The target, an AMP-binding enzyme from Actinomycetes (possibly one domain of it): MDDRGYLHVVDRIKDVIVTGAENVFSSEVDGVLAAHPAVAGCAVIGLPDGQWGERVHAVVVLAQGAGVTADELRGFCRDRLAGYKVPRTVEFADALPVSAAGKVLKRQLRDERR

The starting design, a 69-residue minibinder: SIKMELEAILVAILEERAKLKSIKEYLEEEYKKAGNKSPELKSQIKSVRNAMMGLNKAYLYYFHLYEQQ

The site centred on the target's helical Ile13, the strand residues Val16 and Val18, and the turn from Gly20 to Asn23. Tyr6, Gly53, Glu54 and a basic patch of Arg107, Arg110 and Arg114 lay around it. The binder covered this surface with two helices, the first carrying positions 7 to 17 and the second 49 to 67.

All structures and outcomes here were computed, and none was measured. Each variant was built on and compared with the template, meaning the best design up to that point.

## Variant 1

With K3A and M52R, computed binding went down. Binder Lys3 had made no lasting contact, and Met52 had only grazed target Ala21. The variant could not be docked with confidence, so the contacts offered no explanation, and the starting design remained the template.

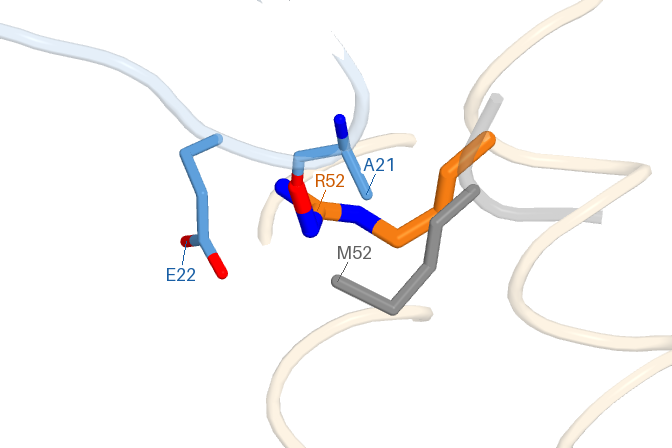
M52R near target Ala21 and Glu22, with the old side chain gray, the new one orange and target residues blue. Only one of the repeated predictions is pictured each time, with dashes for its possible hydrogen bonds; only those that persist from model to model count as bonds in the text.

## Variant 2

R17N with M52R was predicted to bind far more tightly, and this became the template. Binder Arg17 had hydrogen-bonded to the target's Ala21 backbone and Asn23, whereas Asn17 only brushed them. Arg52 now bonded to that backbone, packed on Ala21 and formed a salt bridge with Glu22. Binder Lys24 also paired with Glu22, Asn56 bonded to Asn23, and Glu67 gained a salt bridge to Arg107.

Shortening residue 17 may have freed the turn for Arg52, which would fit variant 1, where both arginines were present. Neither edit was tested alone.

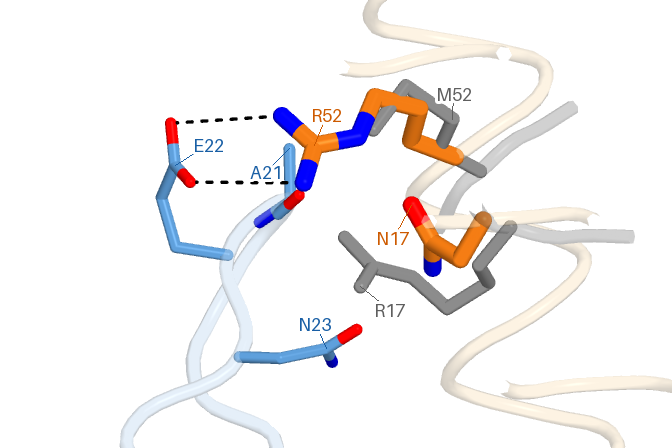
R17N and M52R beside target Ala21, Glu22 and Asn23.

## Variant 3

Predicted affinity fell sharply with L10F and L14I. The template's Leu10 and Leu14 had rested on target Ile13 and Val16, respectively. No reliable pose emerged, although both replacements were hydrophobic. Shape may therefore matter here, with a ring or a β-branched side chain fitting less well than leucine.

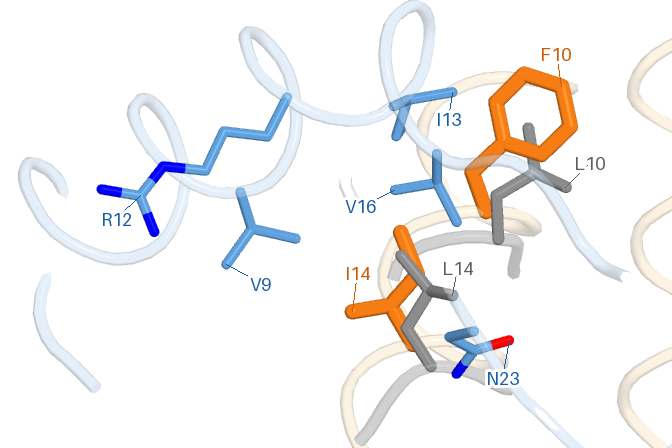
L10F and L14I near target Ile13 and Val16.

## Variant 4

Together, V11E, A12I, L14N and M53K were predicted to be very harmful. Binder Val11 had packed on target Val9 and Ile13, Leu14 on Val16, and Met53 on Ala21, while Ala12 had no regular partner. Putting polar or charged groups against these nonpolar surfaces plausibly explains why no convincing complex was found.

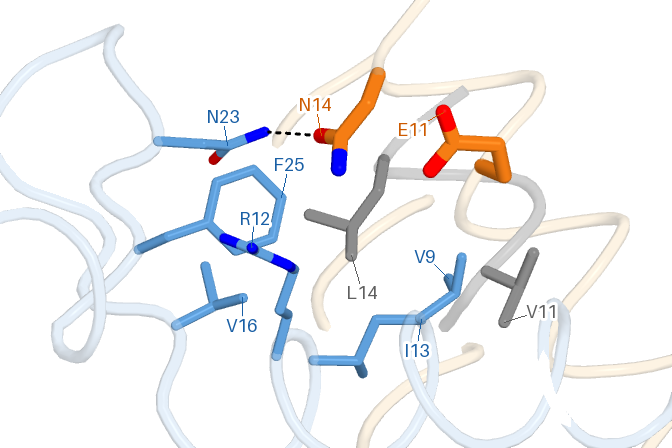
V11E and L14N near target Val9, Ile13 and Val16.

## Variant 5

The variant carrying N17Q and E67Q was predicted to bind more weakly. Binder Gln17 skimmed target Ala21 and Asn23 much as Asn17 had. Glu67, however, had made salt bridges with Arg107 and Arg110 and a backbone hydrogen bond to Arg107, and neutral Gln67 hardly met either. Losing the charge seems the likelier cause, though the edits were not separated.

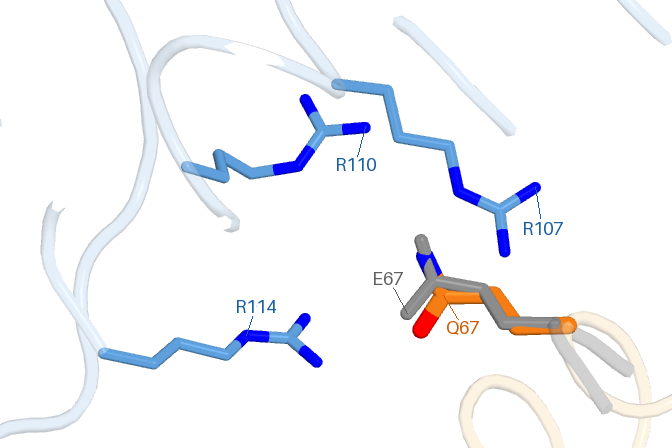
E67Q facing target Arg107, Arg110 and Arg114.

## Variant 6

Computed binding dropped steeply with N17P, R49Q, M53L and L60R. Binder positions 17 and 49 stayed marginal, Leu53 packed on target Gly20 as well as Ala21, and Arg60 kept Leu60's contacts with Val18, Gly53 and Glu54. Despite small gains elsewhere, binder Lys21 lost its hydrogen bond to Tyr84, and Lys24 its salt bridge to Glu22. Proline may have strained the first helix, and a charge beside Val18 may have been costly.

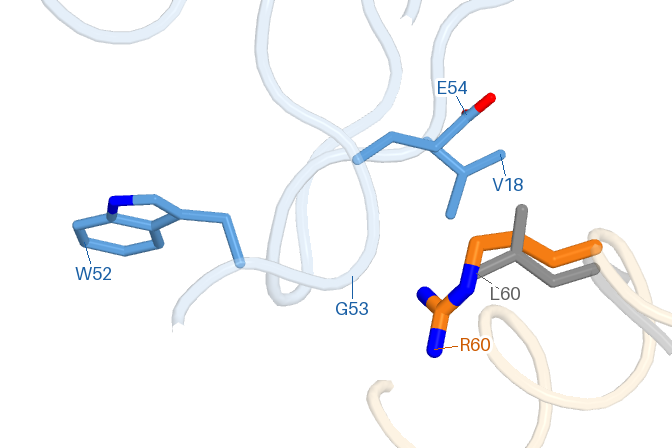
L60R against target Val18, Gly53 and Glu54.

## Variant 7

N17Q, N56Q, Y59F and F63L lowered predicted affinity greatly, leaving no trustworthy pose. Binder Asn56 had hydrogen-bonded to target Asn23 and the backbone of Gly20 and Glu22, an arrangement that a longer amide might not reproduce. Tyr59 had bonded to the Ile13 backbone and covered Val16 and Val18, and Phe63 had leaned on Ile13. No single edit could be blamed.

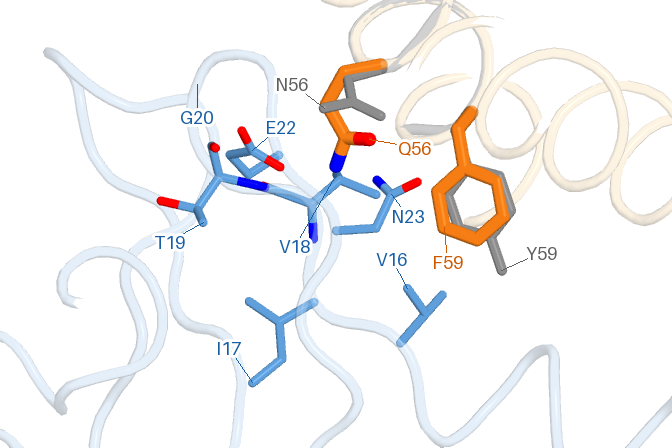
N56Q and Y59F laid onto the template's pose, near target Val16, Val18, Gly20, Glu22 and Asn23.

## Variant 8

E7Q, L10F, K24R and Y66D gave a design predicted to bind much more weakly. Binder Glu7 had hydrogen-bonded to target Tyr6, Lys24 had paired with Glu22, and Glu7, Leu10 and Tyr66 had all packed on Ile13. The placement became uncertain, perhaps because so much of the cover over Ile13 changed at once.

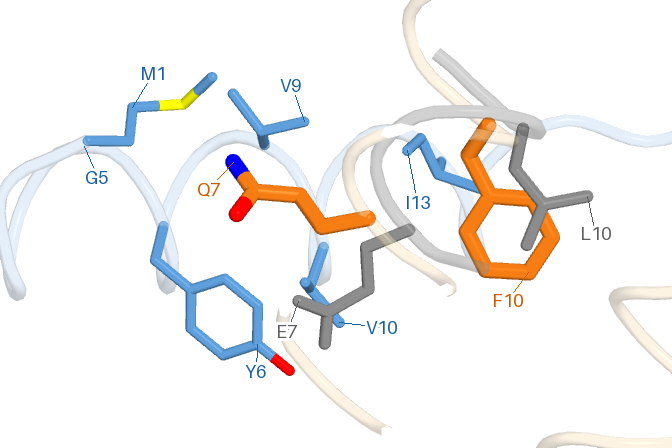
E7Q and L10F near target Tyr6, Val10 and Ile13.

## Variant 9

E5R was predicted to be harmless, with computed binding about the same. Neither glutamate nor arginine at this binder position held a contact with the target, which probably explains why reversing the charge mattered so little. The edit was not kept.

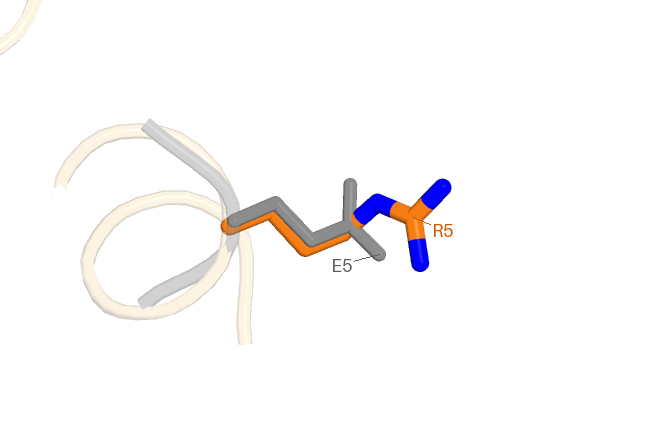
E5R, with no target residue close enough to be drawn.

## Variant 10

For V11Y, N17Q, N56V and E67W, the result was a large fall in predicted affinity. The binder had no dependable pose. Valine lacks the amide with which Asn56 had held the target's turn, and tryptophan lacks the charge with which Glu67 had met Arg107 and Arg110. Tyr11 may also have been too bulky for Val11's place on target Val9 and Ile13.

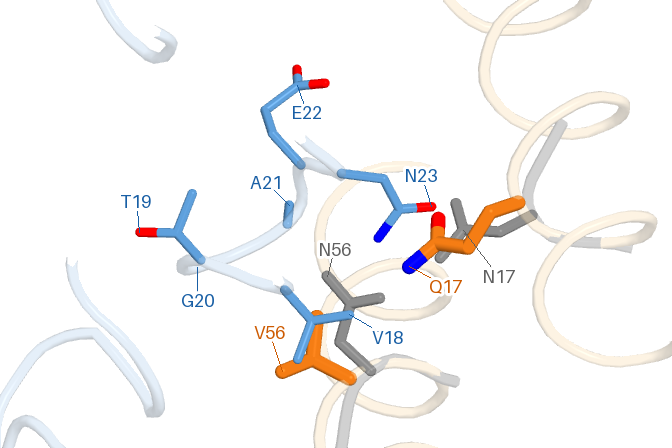
N56V and N17Q laid onto the template's pose, beside target Val18 through Asn23.

## Variant 11

Computed binding went far down with E7A, V11Q, L14Q and L60Y, and the docking was again inconclusive. Binder Ala7 could not replace Glu7's hydrogen bond to target Tyr6. The glutamines put polar groups where Val11 and Leu14 had met Val9, Ile13 and Val16, and tyrosine may have overfilled Leu60's space by Val18 and Gly53.

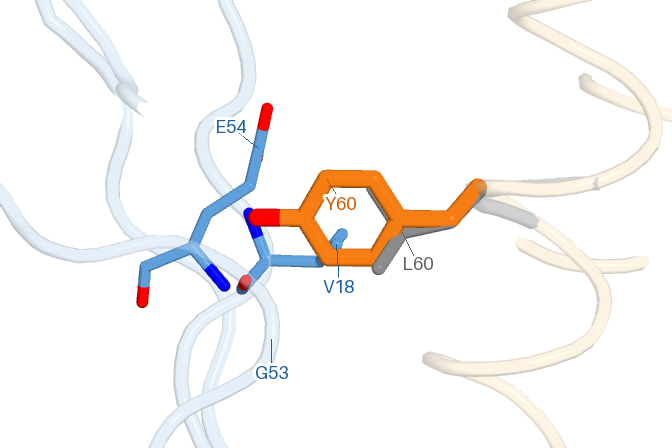
L60Y laid onto the template's pose, against target Val18, Gly53 and Glu54.

## Variant 12

On its own, E15W was predicted to be harmful. Binder Glu15 had formed a salt bridge with target Arg12, while Trp15 packed on Met1 and Val9 instead. Binder Glu7 also stopped packing on Tyr6, suggesting that the large ring disturbed the seating of the first helix.

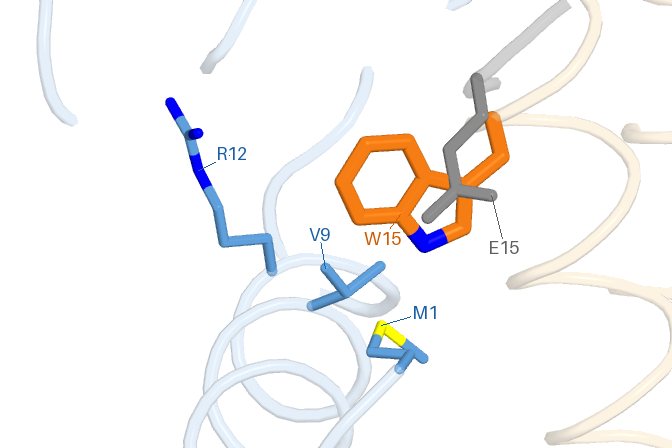
E15W near target Met1, Val9 and Arg12.

## Variant 13

Predicted affinity rose with K3A, P39K, Y59F and H64K, and all four passed into the template. Binder positions 3, 39 and 64 had no stable target contact before or after. Phe59 gave up Tyr59's hydrogen bond to the target's Ile13 backbone but packed on Ile13, Val16 and Val18. A plain ring may suit that nonpolar patch, though the gain could not be assigned to it alone.

Binder Glu15 lost its salt bridge to Arg12 here too, so that pair appeared dispensable. K3A and Y59F, both seen in earlier setbacks, were evidently tolerable in this combination.

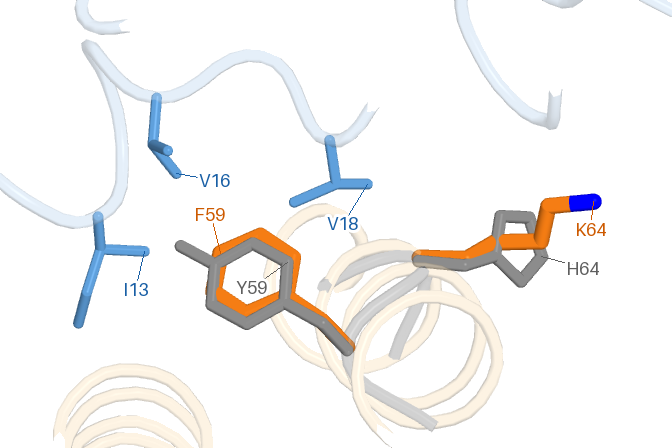
Y59F and H64K, with target Ile13, Val16 and Val18.

## Variant 14

The single edit K24Q was predicted to be helpful and was carried forward. Binder Lys24 had paired with target Glu22, whereas Gln24 made no persistent contact. Meanwhile, binder Asn17 and Asn56 gained hydrogen bonds to the Ala21 backbone. Since Lys21 and Arg52 also served Glu22, removing another positive charge may have eased crowding and let the amides settle onto the turn.

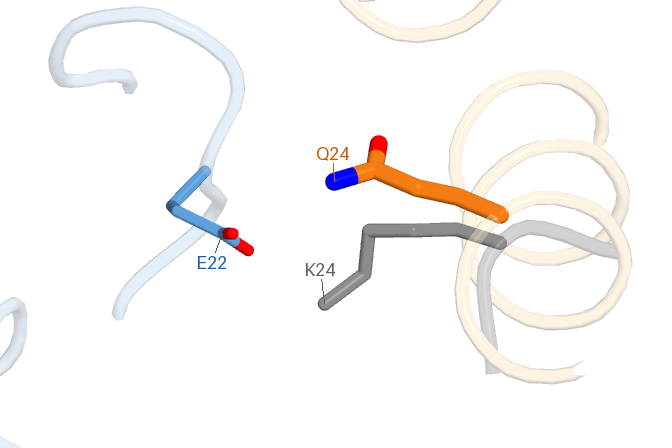
K24Q near target Glu22.

## Variant 15

K21R, R49E, M53Y and F59K brought a steep decline in computed binding, with no credible pose. Binder Lys21 had engaged target Glu22 and Tyr84, and Arg49 and Met53 had packed on Ala21. Lysine at 59 would put a charge on Ile13, Val16 and Val18, and glutamate at 49 might repel Glu22, but these effects could not be told apart.

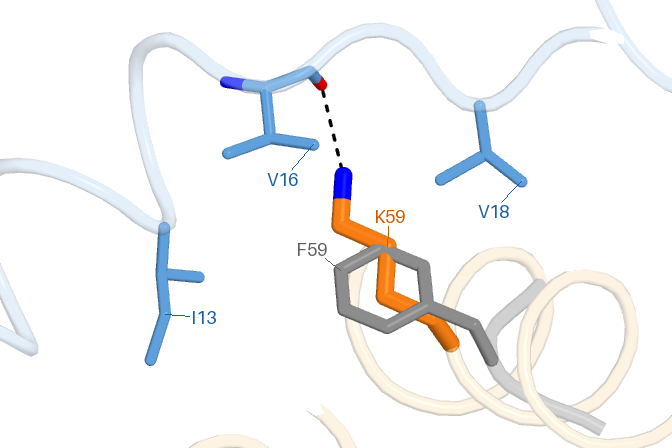
F59K against target Ile13, Val16 and Val18.

## Variant 16

With N17Q, R52W, F63W and Y66T, the binder was predicted to bind far more weakly. Its position was left unresolved. Tryptophan could not supply Arg52's salt bridge to target Glu22, and Gln17 might have missed Asn17's bond to the Ala21 backbone. The edits also resized the binder's aromatic pair, Phe63 on target Lys14 and Tyr66 on Ile13 and Lys14.

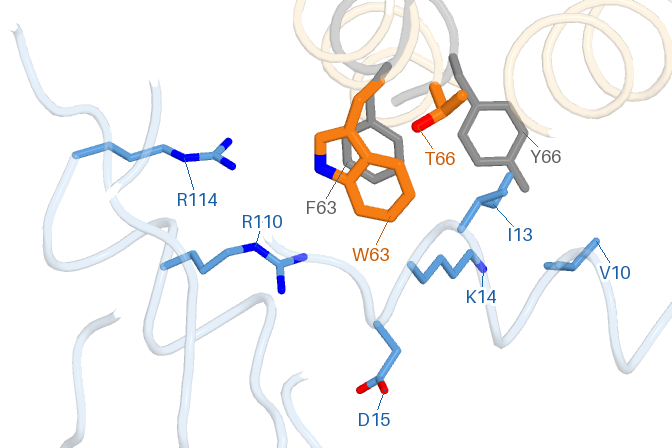
F63W and Y66T laid onto the template's pose, near target Ile13, Lys14, Arg110 and Arg114.

## Variant 17

The combination of E7G, E15R, N17Q and E67A was predicted to be strongly harmful, and no firm pose was obtained. Binder Glu7 had bonded to target Tyr6 and packed on Val10 and Ile13, and Glu67 had paired with Arg114, so both ends of the interface probably lost an anchor. Glu15 had by then no regular contact. N17Q, which altered a partner of Ala21, appeared only in variants that fared worse, but never alone.

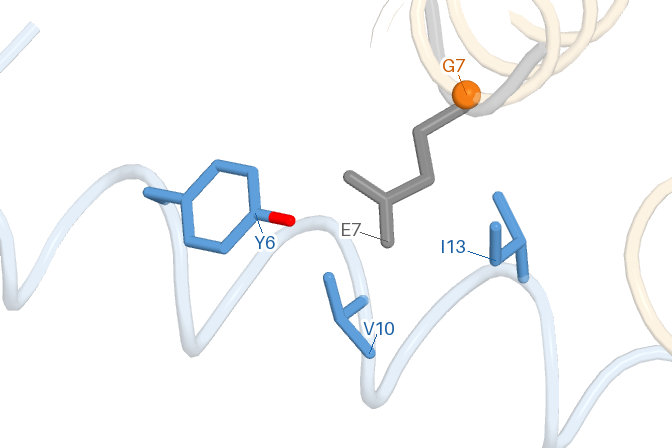
E7G laid onto the template's pose, near target Tyr6, Val10 and Ile13.

## The final design

Variant 14 was the best overall, carrying K3A, R17N, K24Q, P39K, M52R, Y59F and H64K. It had a confidently modelled interface and was predicted to bind far more tightly than the starting design.

Its sequence: SIAMELEAILVAILEENAKLKSIQEYLEEEYKKAGNKSKELKSQIKSVRNARMGLNKAFLYYFKLYEQQ

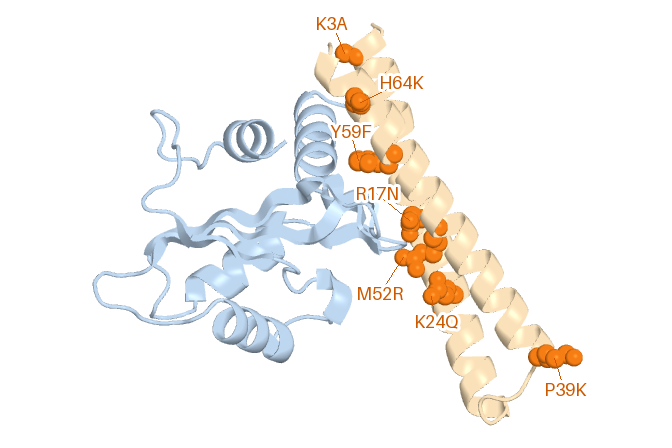
The final complex, with the target pale blue, the binder pale orange and side chains that differ from the start as orange spheres.

## What this target wants

The predictions favored nonpolar cover for the target's Val9, Ile13, Val16 and Val18, supplied by binder Leu10, Val11, Leu14, Phe59 and Leu60, with Phe63 and Tyr66 over Lys14. At the Gly20 to Asn23 turn, they favored short amides at binder 17 and 56 to bond with the backbone, Met53 against Ala21, Arg52 and Lys21 to meet Glu22, and a neutral residue at 24. At the edges, they favored glutamate at 7 for target Tyr6 and at 67 for the arginine patch.

They disfavored polar or bulkier replacements in the hydrophobic core, changes to Asn56, loss of the charge at 67, tryptophan at 15 and surplus positive charge around Glu22. Only the last two rested on single edits, and the others were inferred from edits made in groups.